Interviewer: The target is Exosporium protein C: MKTIEVYTTNDKFVVRTEDFEPALLNKELNNGEITTVLIDYLIISRLDVKRVVVLDEIVDNSVKKVKVSLRNGQSVEIPVEADFDIKFLNAQLNSSSVTTVLIGSNIYQKFEVVQVVLIKEEPKEPEQPPVTEPEQPTDPVTPPTTEETPGTTEQL

The starting minibinder is: GEEEEEEEEFRRFVAEFASFQEAMAARGSLSASERRALKRFIRGVRRLMLEILYRPASGEASALAREMNNLFFSIEFFYYYYRRSR

Modelled complex:
Amino acid sequence: MKTIEVYTTNDKFVVRTEDFEPALLNKELNNGEITTVLIDYLIISRLDVKRVVVLDEIVDNSVKKVKVSLRNGQSVEIPVEADFDIKFLNAQLNSSSVTTVLIGSNIYQKFEVVQVVLIKEEPKEPEQPPVTEPEQPTDPVTPPTTEETPGTTEQL
Amino acid sequence: GEEEEEEEEFRRFVAEFASFQEAMAARGSLSASERRALKRFIRGVRRLMLEILYRPASGEASALAREMNNLFFSIEFFYYYYRRSR
């Protein structure tokens, strides 16, 4: 069971369904030979579907994700597969043969998309400083200035 | 010359996709090696589309671009359906 929001030009519809296939719907939305799409209880003109948004996704800091900024000023972080290709998405957004793009499980008309930023995984921070022994009082130790210059450099 | 070569590469992708579809139809699943091959295949399709479809083009190139987009959307659905149905 998934809850999705379908945005049209003037309306928003909430759909609860077990049969949501975003890649299939995106294929239909890009098919110039059809006039309408069926989304559960909705029949909507193909070109009137502006966004289809899945509400139940969990965004984890350990997964690859993108930040999508939309024409209405909203931004959303969307989890994407490891094979997500931002260069390919850019090509789709620039193509006259593309009406909607699939980003993760969400669908957007290309003109709704203002900005897409790939968010890199954060590297793990190093552990705390390694002092596991008590700091013993020792003679002050100046770091040796012995670089390898005198023993290995030949200036002739 | 160069558009003919691109059309031949497109036809190779059509044939390769049909092979994955036949395997799925015959067995209801893909083997581990076939799943790895499918991932490589999708990357190859995306790379070709970057090189061909999204450059400025004449009317004939626009027709090929539409055919390639239709193929890609079918491949994309197949890939996600396979993963979700497991």
């Amino acid at each position: 069971m998934k809850t999705i929001e379908v945005y049209t030009t003037n309306d928003k519809f909430v759909v609860r369904t077990e049969d949501f296939e975003p890649a299939l719907l995106n294929k239909e939305l890009n098919n110039g030979e059809i006039t309408t799409v069926l989304i559960d209880y909705l029949i909507i003109s193909r070109l009137d579907v502006k966004r289809v948004v899945v509400l139940d996704e969990i965004v984890d800091n350990s997964v690859k994700k993108v930040k999508v900024s939309l024409r209405n000023g909203q931004s959303v972080e969307i989890p994407v597969e490891a094979d997500f290709d931002i260069k390919f998405l850019n090509a789709q957004l620039n193509s006259s043969s593309v009406t909607t793009v699939l980003i993760g499980s969400n669908i957007y008309q290309k003109f709704e998309v203002v900005q897409v930023v790939l968010i890199k995984e954060e590297p793990k921070e190093p552990e705390q400083p390694p002092v596991t022994e008590p700091e013993q009082p020792t003679d002050p130790v100046t770091p040796p200035t012995t670089e390898e210059t005198p023993g290995t450099t030949e200036q002739l | 010359g160069e558009e003919e070569e691109e059309e031949e590469e497109f036809r190779r992708f059509v044939a390769e996709f049909a092979s994955f579809q036949e395997a799925m139809a015959a067995r209801g699943s893909l083997s581990a090696s076939e799943r790895r091959a499918l991932k490589r295949f999708i990357r190859g399709v995306r790379r070709l589309m970057l090189e061909i479809l999204y450059r400025p083009a004449s009317g004939e190139a626009s027709a090929l671009a539409r055919e390639m987009n239709n193929l890609f959307f079918s491949i994309e659905f197949f890939y996600y359906y396979y993963r979700r149905s497991r």

All structures and changes in binding here are predictions, not measurements.

The first variant is Leu53Phe + Phe73Leu + Tyr80Glu. Binder Leu53 has no steady contact, Phe73 lies against target Lys27 and Asn30, and Tyr80 against target Ala23 and Leu102. Is this likely to harm binding?

Designer: No, it is likely very beneficial, and becomes the best design so far. Phe53 reaches target Ala91, Gln92, Ser95 and Val98, while Leu73 keeps its predecessor's partners. Glu80 rests along target Glu21 to Ala23, hydrogen-bonding to the Ala23 backbone. These gains may outweigh binder Arg46's lost salt bridge to target Asp83, though no substitution can be credited alone.

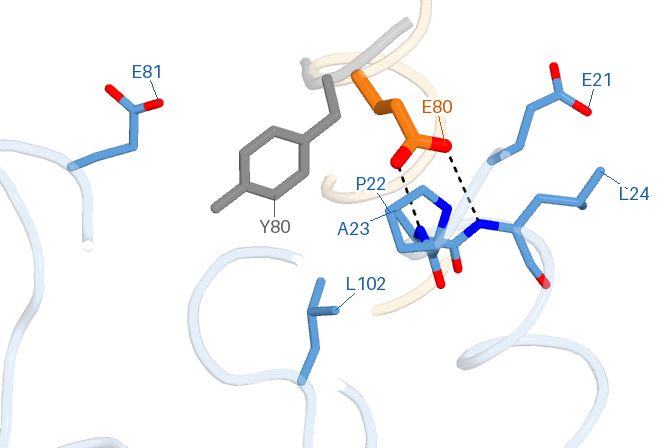
Tyr80Glu near target Glu21, Pro22 and Ala23, with the old side chain gray, the new one orange and target residues blue. Here and below, any dashes link polar atoms that lie close in one sampled model; the description keeps to bonds found in a majority of the models.

Interviewer: Binder Arg84 hydrogen-bonds to the backbone of target Phe20. Is Arg84Val predicted to bind less or more avidly?

Designer: Less avidly, so it is dropped. Valine makes no lasting contact, probably being too short to reach that target loop.

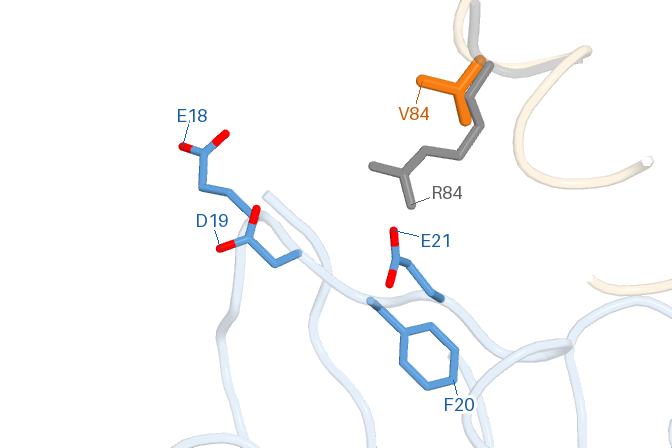
Arg84Val near target Phe20 and Glu21.

Interviewer: Binder Phe77 sits against target Leu24. Is Phe77Val an upgrade?

Designer: Yes, a predicted upgrade, and it is kept. Valine meets target Ala23, Leu24 and Lys27, and binder Ser74 gains a hydrogen bond to that lysine. The smaller side chain may let the helices settle together.

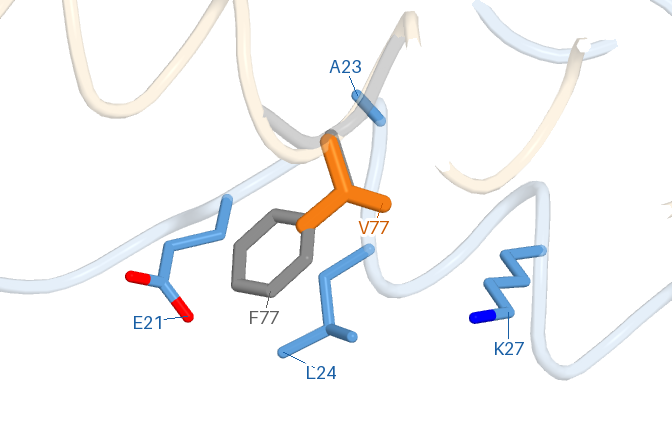
Phe77Val near target Ala23, Leu24 and Lys27.

Interviewer: Of binder Ala57, Ala65 and Tyr81, only Ala65 even grazes the target, at Ser97. How would you describe the impact of Ala57Pro + Ala65Leu + Tyr81Arg?

Designer: Positive, most likely, and all three carry forward. Arg81 forms a salt bridge with target Glu21, a plausible contributor, while Pro57 and Leu65 make no steady contact. Binder Tyr79 also gains a hydrogen bond to target Glu81, although binder Tyr54 loses its contacts.

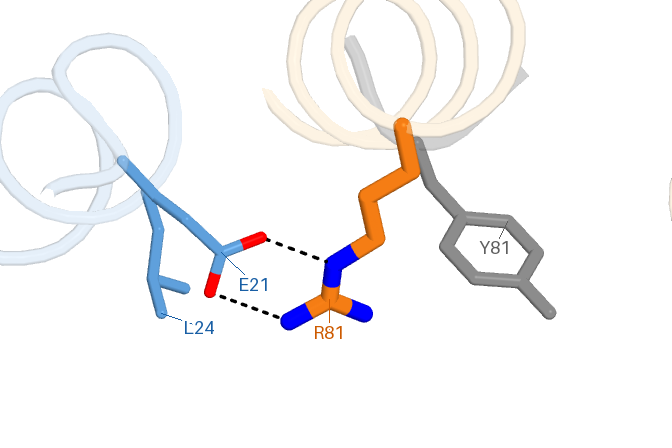
Tyr81Arg near target Glu21 and Leu24.

Interviewer: Binder Met49 leans on target Phe88, Glu76 brushes target Ala23, Asn26 and Leu102, and Arg84 bonds to target Phe20. Is Met49Leu + Glu76Ala + Arg84His likely to be harmful?

Designer: Yes, likely harmful. Leu49 still meets target Phe88, but Ala76 only skims target Ala23 and His84 loses contact. That echoes Arg84Val, though the effects aren't separable.

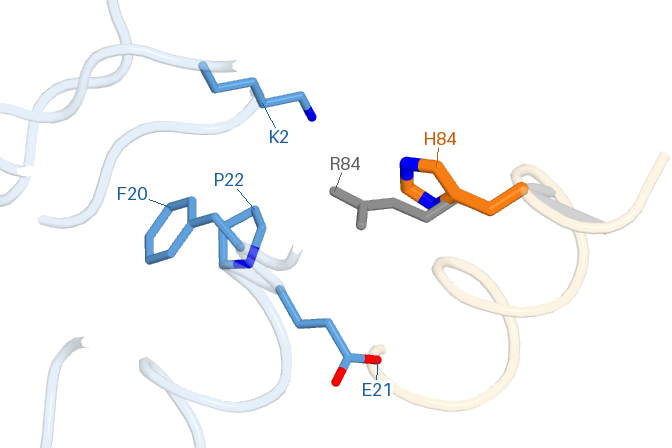
Arg84His near target Lys2, Phe20 and Glu21.

Interviewer: Binder Ile42 and Ser62 lack steady contacts, and Glu76 has its light ones. Should Ile42Tyr + Ser62Gly + Glu76Ser bind less or more avidly than the best design so far?

Designer: Less avidly, by prediction. Tyr42 just grazes target Asp83, Ser76 just grazes target Ala23, and binder Tyr79's hydrogen bond disappears. Gly62 makes no contact but might loosen its helix.

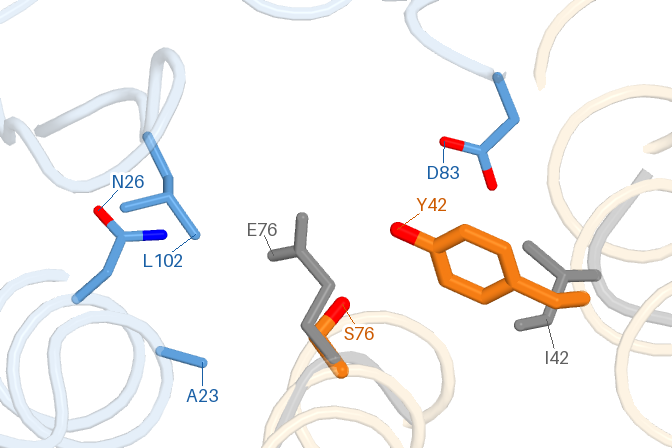
Glu76Ser and Ile42Tyr with target Ala23, Asn26, Asp83 and Leu102.

Interviewer: Binder Asn69 skims target Ser97 and Val98, Arg81 pairs with target Glu21, and Arg84 holds target Phe20. Is Asn69Asp + Arg81Tyr + Arg84Pro an upgrade?

Designer: No, a predicted downgrade. Asp69 hydrogen-bonds to target Ser95 and Ser97, and Tyr81 to target Glu21. However, the salt bridge is gone, and Pro84 loses contact and may disturb the helix end.

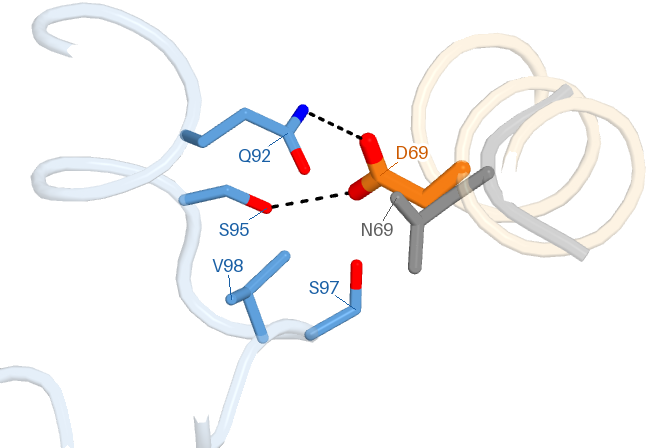
Asn69Asp near target Ser95, Ser97 and Val98.

Interviewer: What impact would Phe10Tyr + Arg55Gln + Glu76Ser have? Of those binder residues, only Glu76 touches the target, lightly.

Designer: Negligible, most likely, so it isn't kept. Tyr10 and Gln55 stay clear, Ser76 brushes target Ala23, and Tyr79's bond is lost again. Glu76Ser therefore seems tolerable, and may not explain the earlier decline.

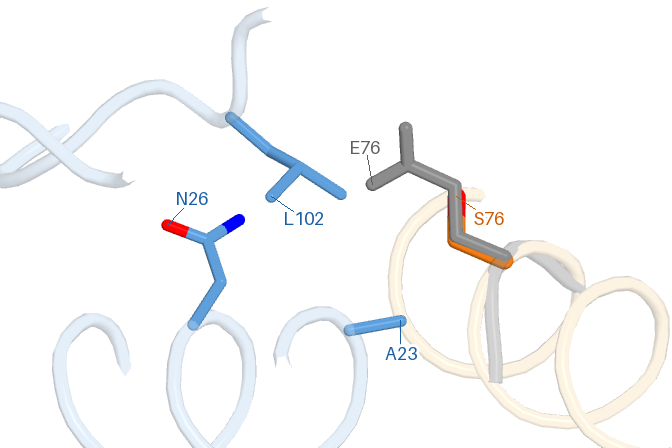
Glu76Ser near target Ala23, Asn26 and Leu102.

Interviewer: Binder Arg46 rests against target Phe88. Is Arg46Gly likely to hurt binding?

Designer: Yes, likely harmful. Glycine hardly reaches that ring, the binder shifts, and Tyr79's bond goes. Arginine's long side chain probably helps cover target Phe88, and glycine may also weaken the helix.

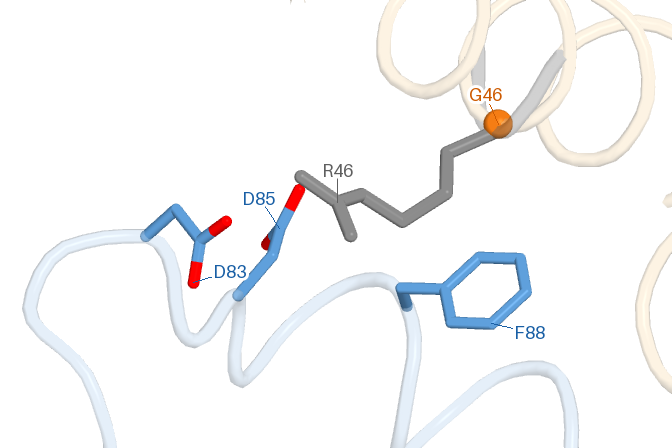
Arg46Gly near target Asp83, Asp85 and Phe88.

Interviewer: Binder Arg47 has no lasting contact. Would Arg47Asp bind less or more avidly?

Designer: About equally, the prediction says. Aspartate lies near the like-charged target Asp85, but apparently too peripherally to matter.

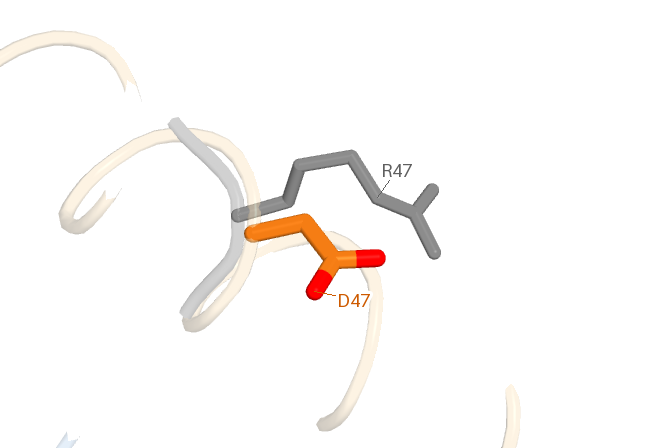
Arg47Asp, with no target residue close enough to draw.

Interviewer: Binder Phe72 contacts target Phe88, Glu80 lines target Glu21 to Ala23, and Arg84 bonds to target Phe20. Is Phe72Tyr + Glu80Asp + Arg84Gln an upgrade?

Designer: No, more of a predicted sidegrade. Tyr72 keeps target Phe88, Asp80 keeps only target Ala23, and Gln84 brushes target Phe20. Both backbone hydrogen bonds vanish, so neither seems indispensable. Relief of like charges near target Glu21 and Lys2 might compensate.

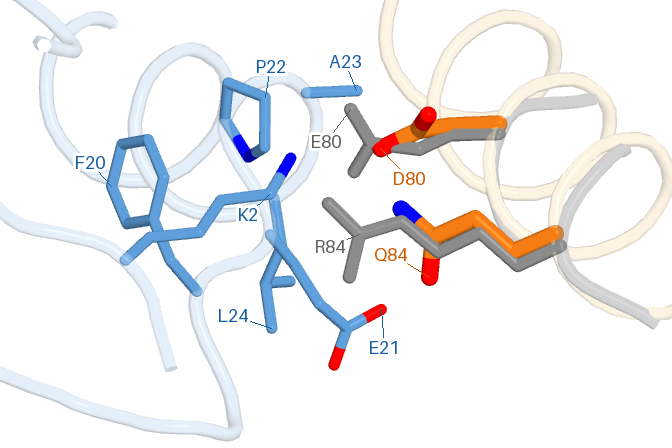
Glu80Asp and Arg84Gln near target Lys2, Phe20, Glu21 and Ala23.

Interviewer: Binder Tyr54 now lacks steady contact, Glu76 touches lightly, and Arg83 forms a salt bridge with target Glu81. How would you describe the impact of Tyr54Phe + Glu76Asp + Arg83Phe?

Designer: Negative, most likely. Asp76 settles against target Ala23, but neither phenylalanine engages. Binder Arg84 takes over the bridge to target Glu81 and abandons target Phe20, so one arginine may be unable to serve both sites.

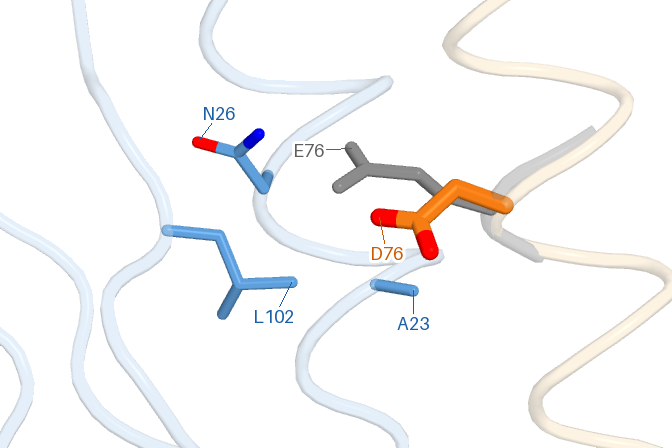
Glu76Asp near target Ala23, Asn26 and Leu102.

Interviewer: Binder Arg43 has no steady partner. Is Arg43Asp likely to be harmful?

Designer: No, likely neutral. Aspartate comes near the like-charged target Asp83, and binder Tyr79's bond is lost, suggesting that neither matters much.

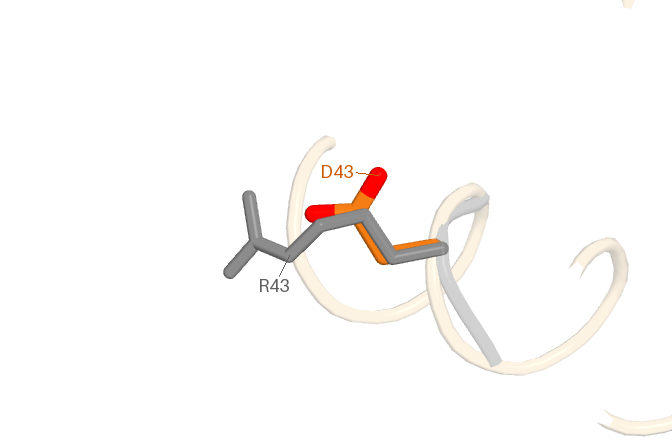
Arg43Asp, with no target residue near enough to show.

Interviewer: Binder Arg46, Met49 and Leu50 all press on target Phe88, and Leu50 also on target Lys87. Should Arg46Leu + Met49Ala + Leu50Met bind less or more avidly?

Designer: Far less avidly, by prediction. All three keep their partners and only Tyr79's bond goes, so the contacts don't explain it. The fit around target Phe88 may be poorer.

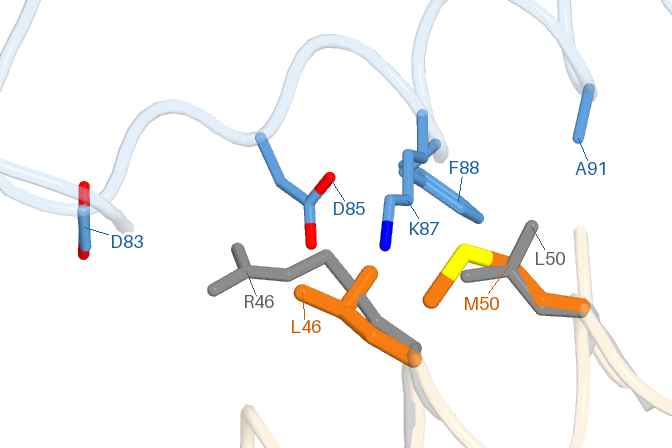
Leu50Met and Arg46Leu near target Lys87 and Phe88.

Interviewer: Binder Phe53 lies against target Ala91 and Asn94, Asn69 skims target Ser97 and Val98, and Arg84 holds target Phe20. Is Phe53Leu + Asn69His + Arg84Phe an upgrade?

Designer: No, a predicted downgrade. His69 meets target Asn30 and Val98, but Leu53 retains only target Ala91, Phe84 loses contact, and binder Leu50 leaves target Lys87. The losses probably outweigh the gain.

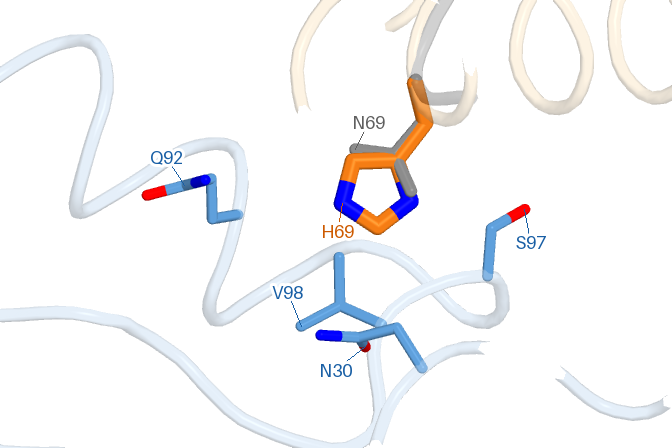
Asn69His near target Asn30, Ser97 and Val98.

Interviewer: Binder Glu51 makes no steady contact. What is the impact of Glu51Arg?

Designer: Negligible, most likely. Arginine finds no partner either, presumably why the charge reversal is tolerated.

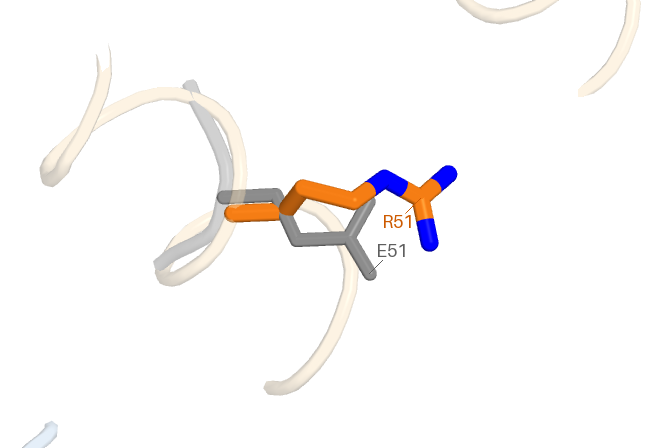
Glu51Arg, with no target residue within drawing range.

Interviewer: Which design is best overall?

Designer: The one combining Leu53Phe + Phe73Leu + Tyr80Glu, Phe77Val, and Ala57Pro + Ala65Leu + Tyr81Arg, predicted to bind far better than the start: GEEEEEEEEFRRFVAEFASFQEAMAARGSLSASERRALKRFIRGVRRLMLEIFYRPPSGEASALLREMNNLFLSIEVFYERYRRSR

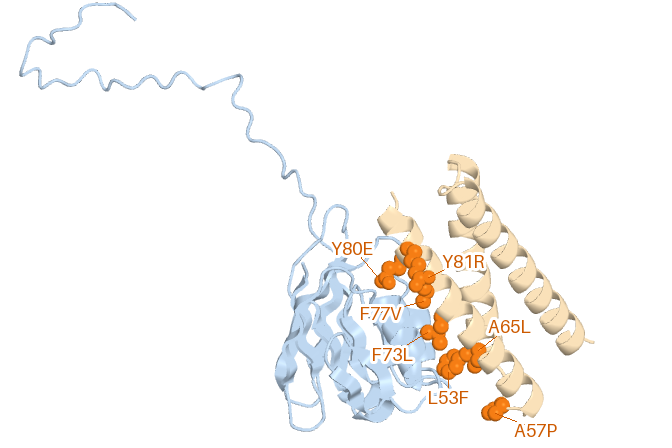
The final complex, with the target pale blue, the binder pale orange and side chains that differ from the start as orange spheres.

Interviewer: What does this target want from a binder?

Designer: The predictions favor substantial side chains around target Phe88, from binder Arg46, Met49, Leu50 and Phe72, with aromatic Phe53 against target Ala91 and Asn94. Along the target helix from Ala23 to Asn30, they favor compact hydrophobic residues, binder Leu73 and especially Val77, with Ser74 bonding to target Lys27.

At the binder's end, they favor Glu80 beside target Ala23, Arg81 and Arg83 paired with target Glu21 and Glu81 respectively, and a long polar residue at 84 reaching target Phe20. Several of these preferences rest on combined substitutions.

They argue against glycine at 46, reworking 46, 49 and 50 together, and short or ring-shaped residues at 84. Reversing the charge at binder position 43, 47 or 51 is expected to change little.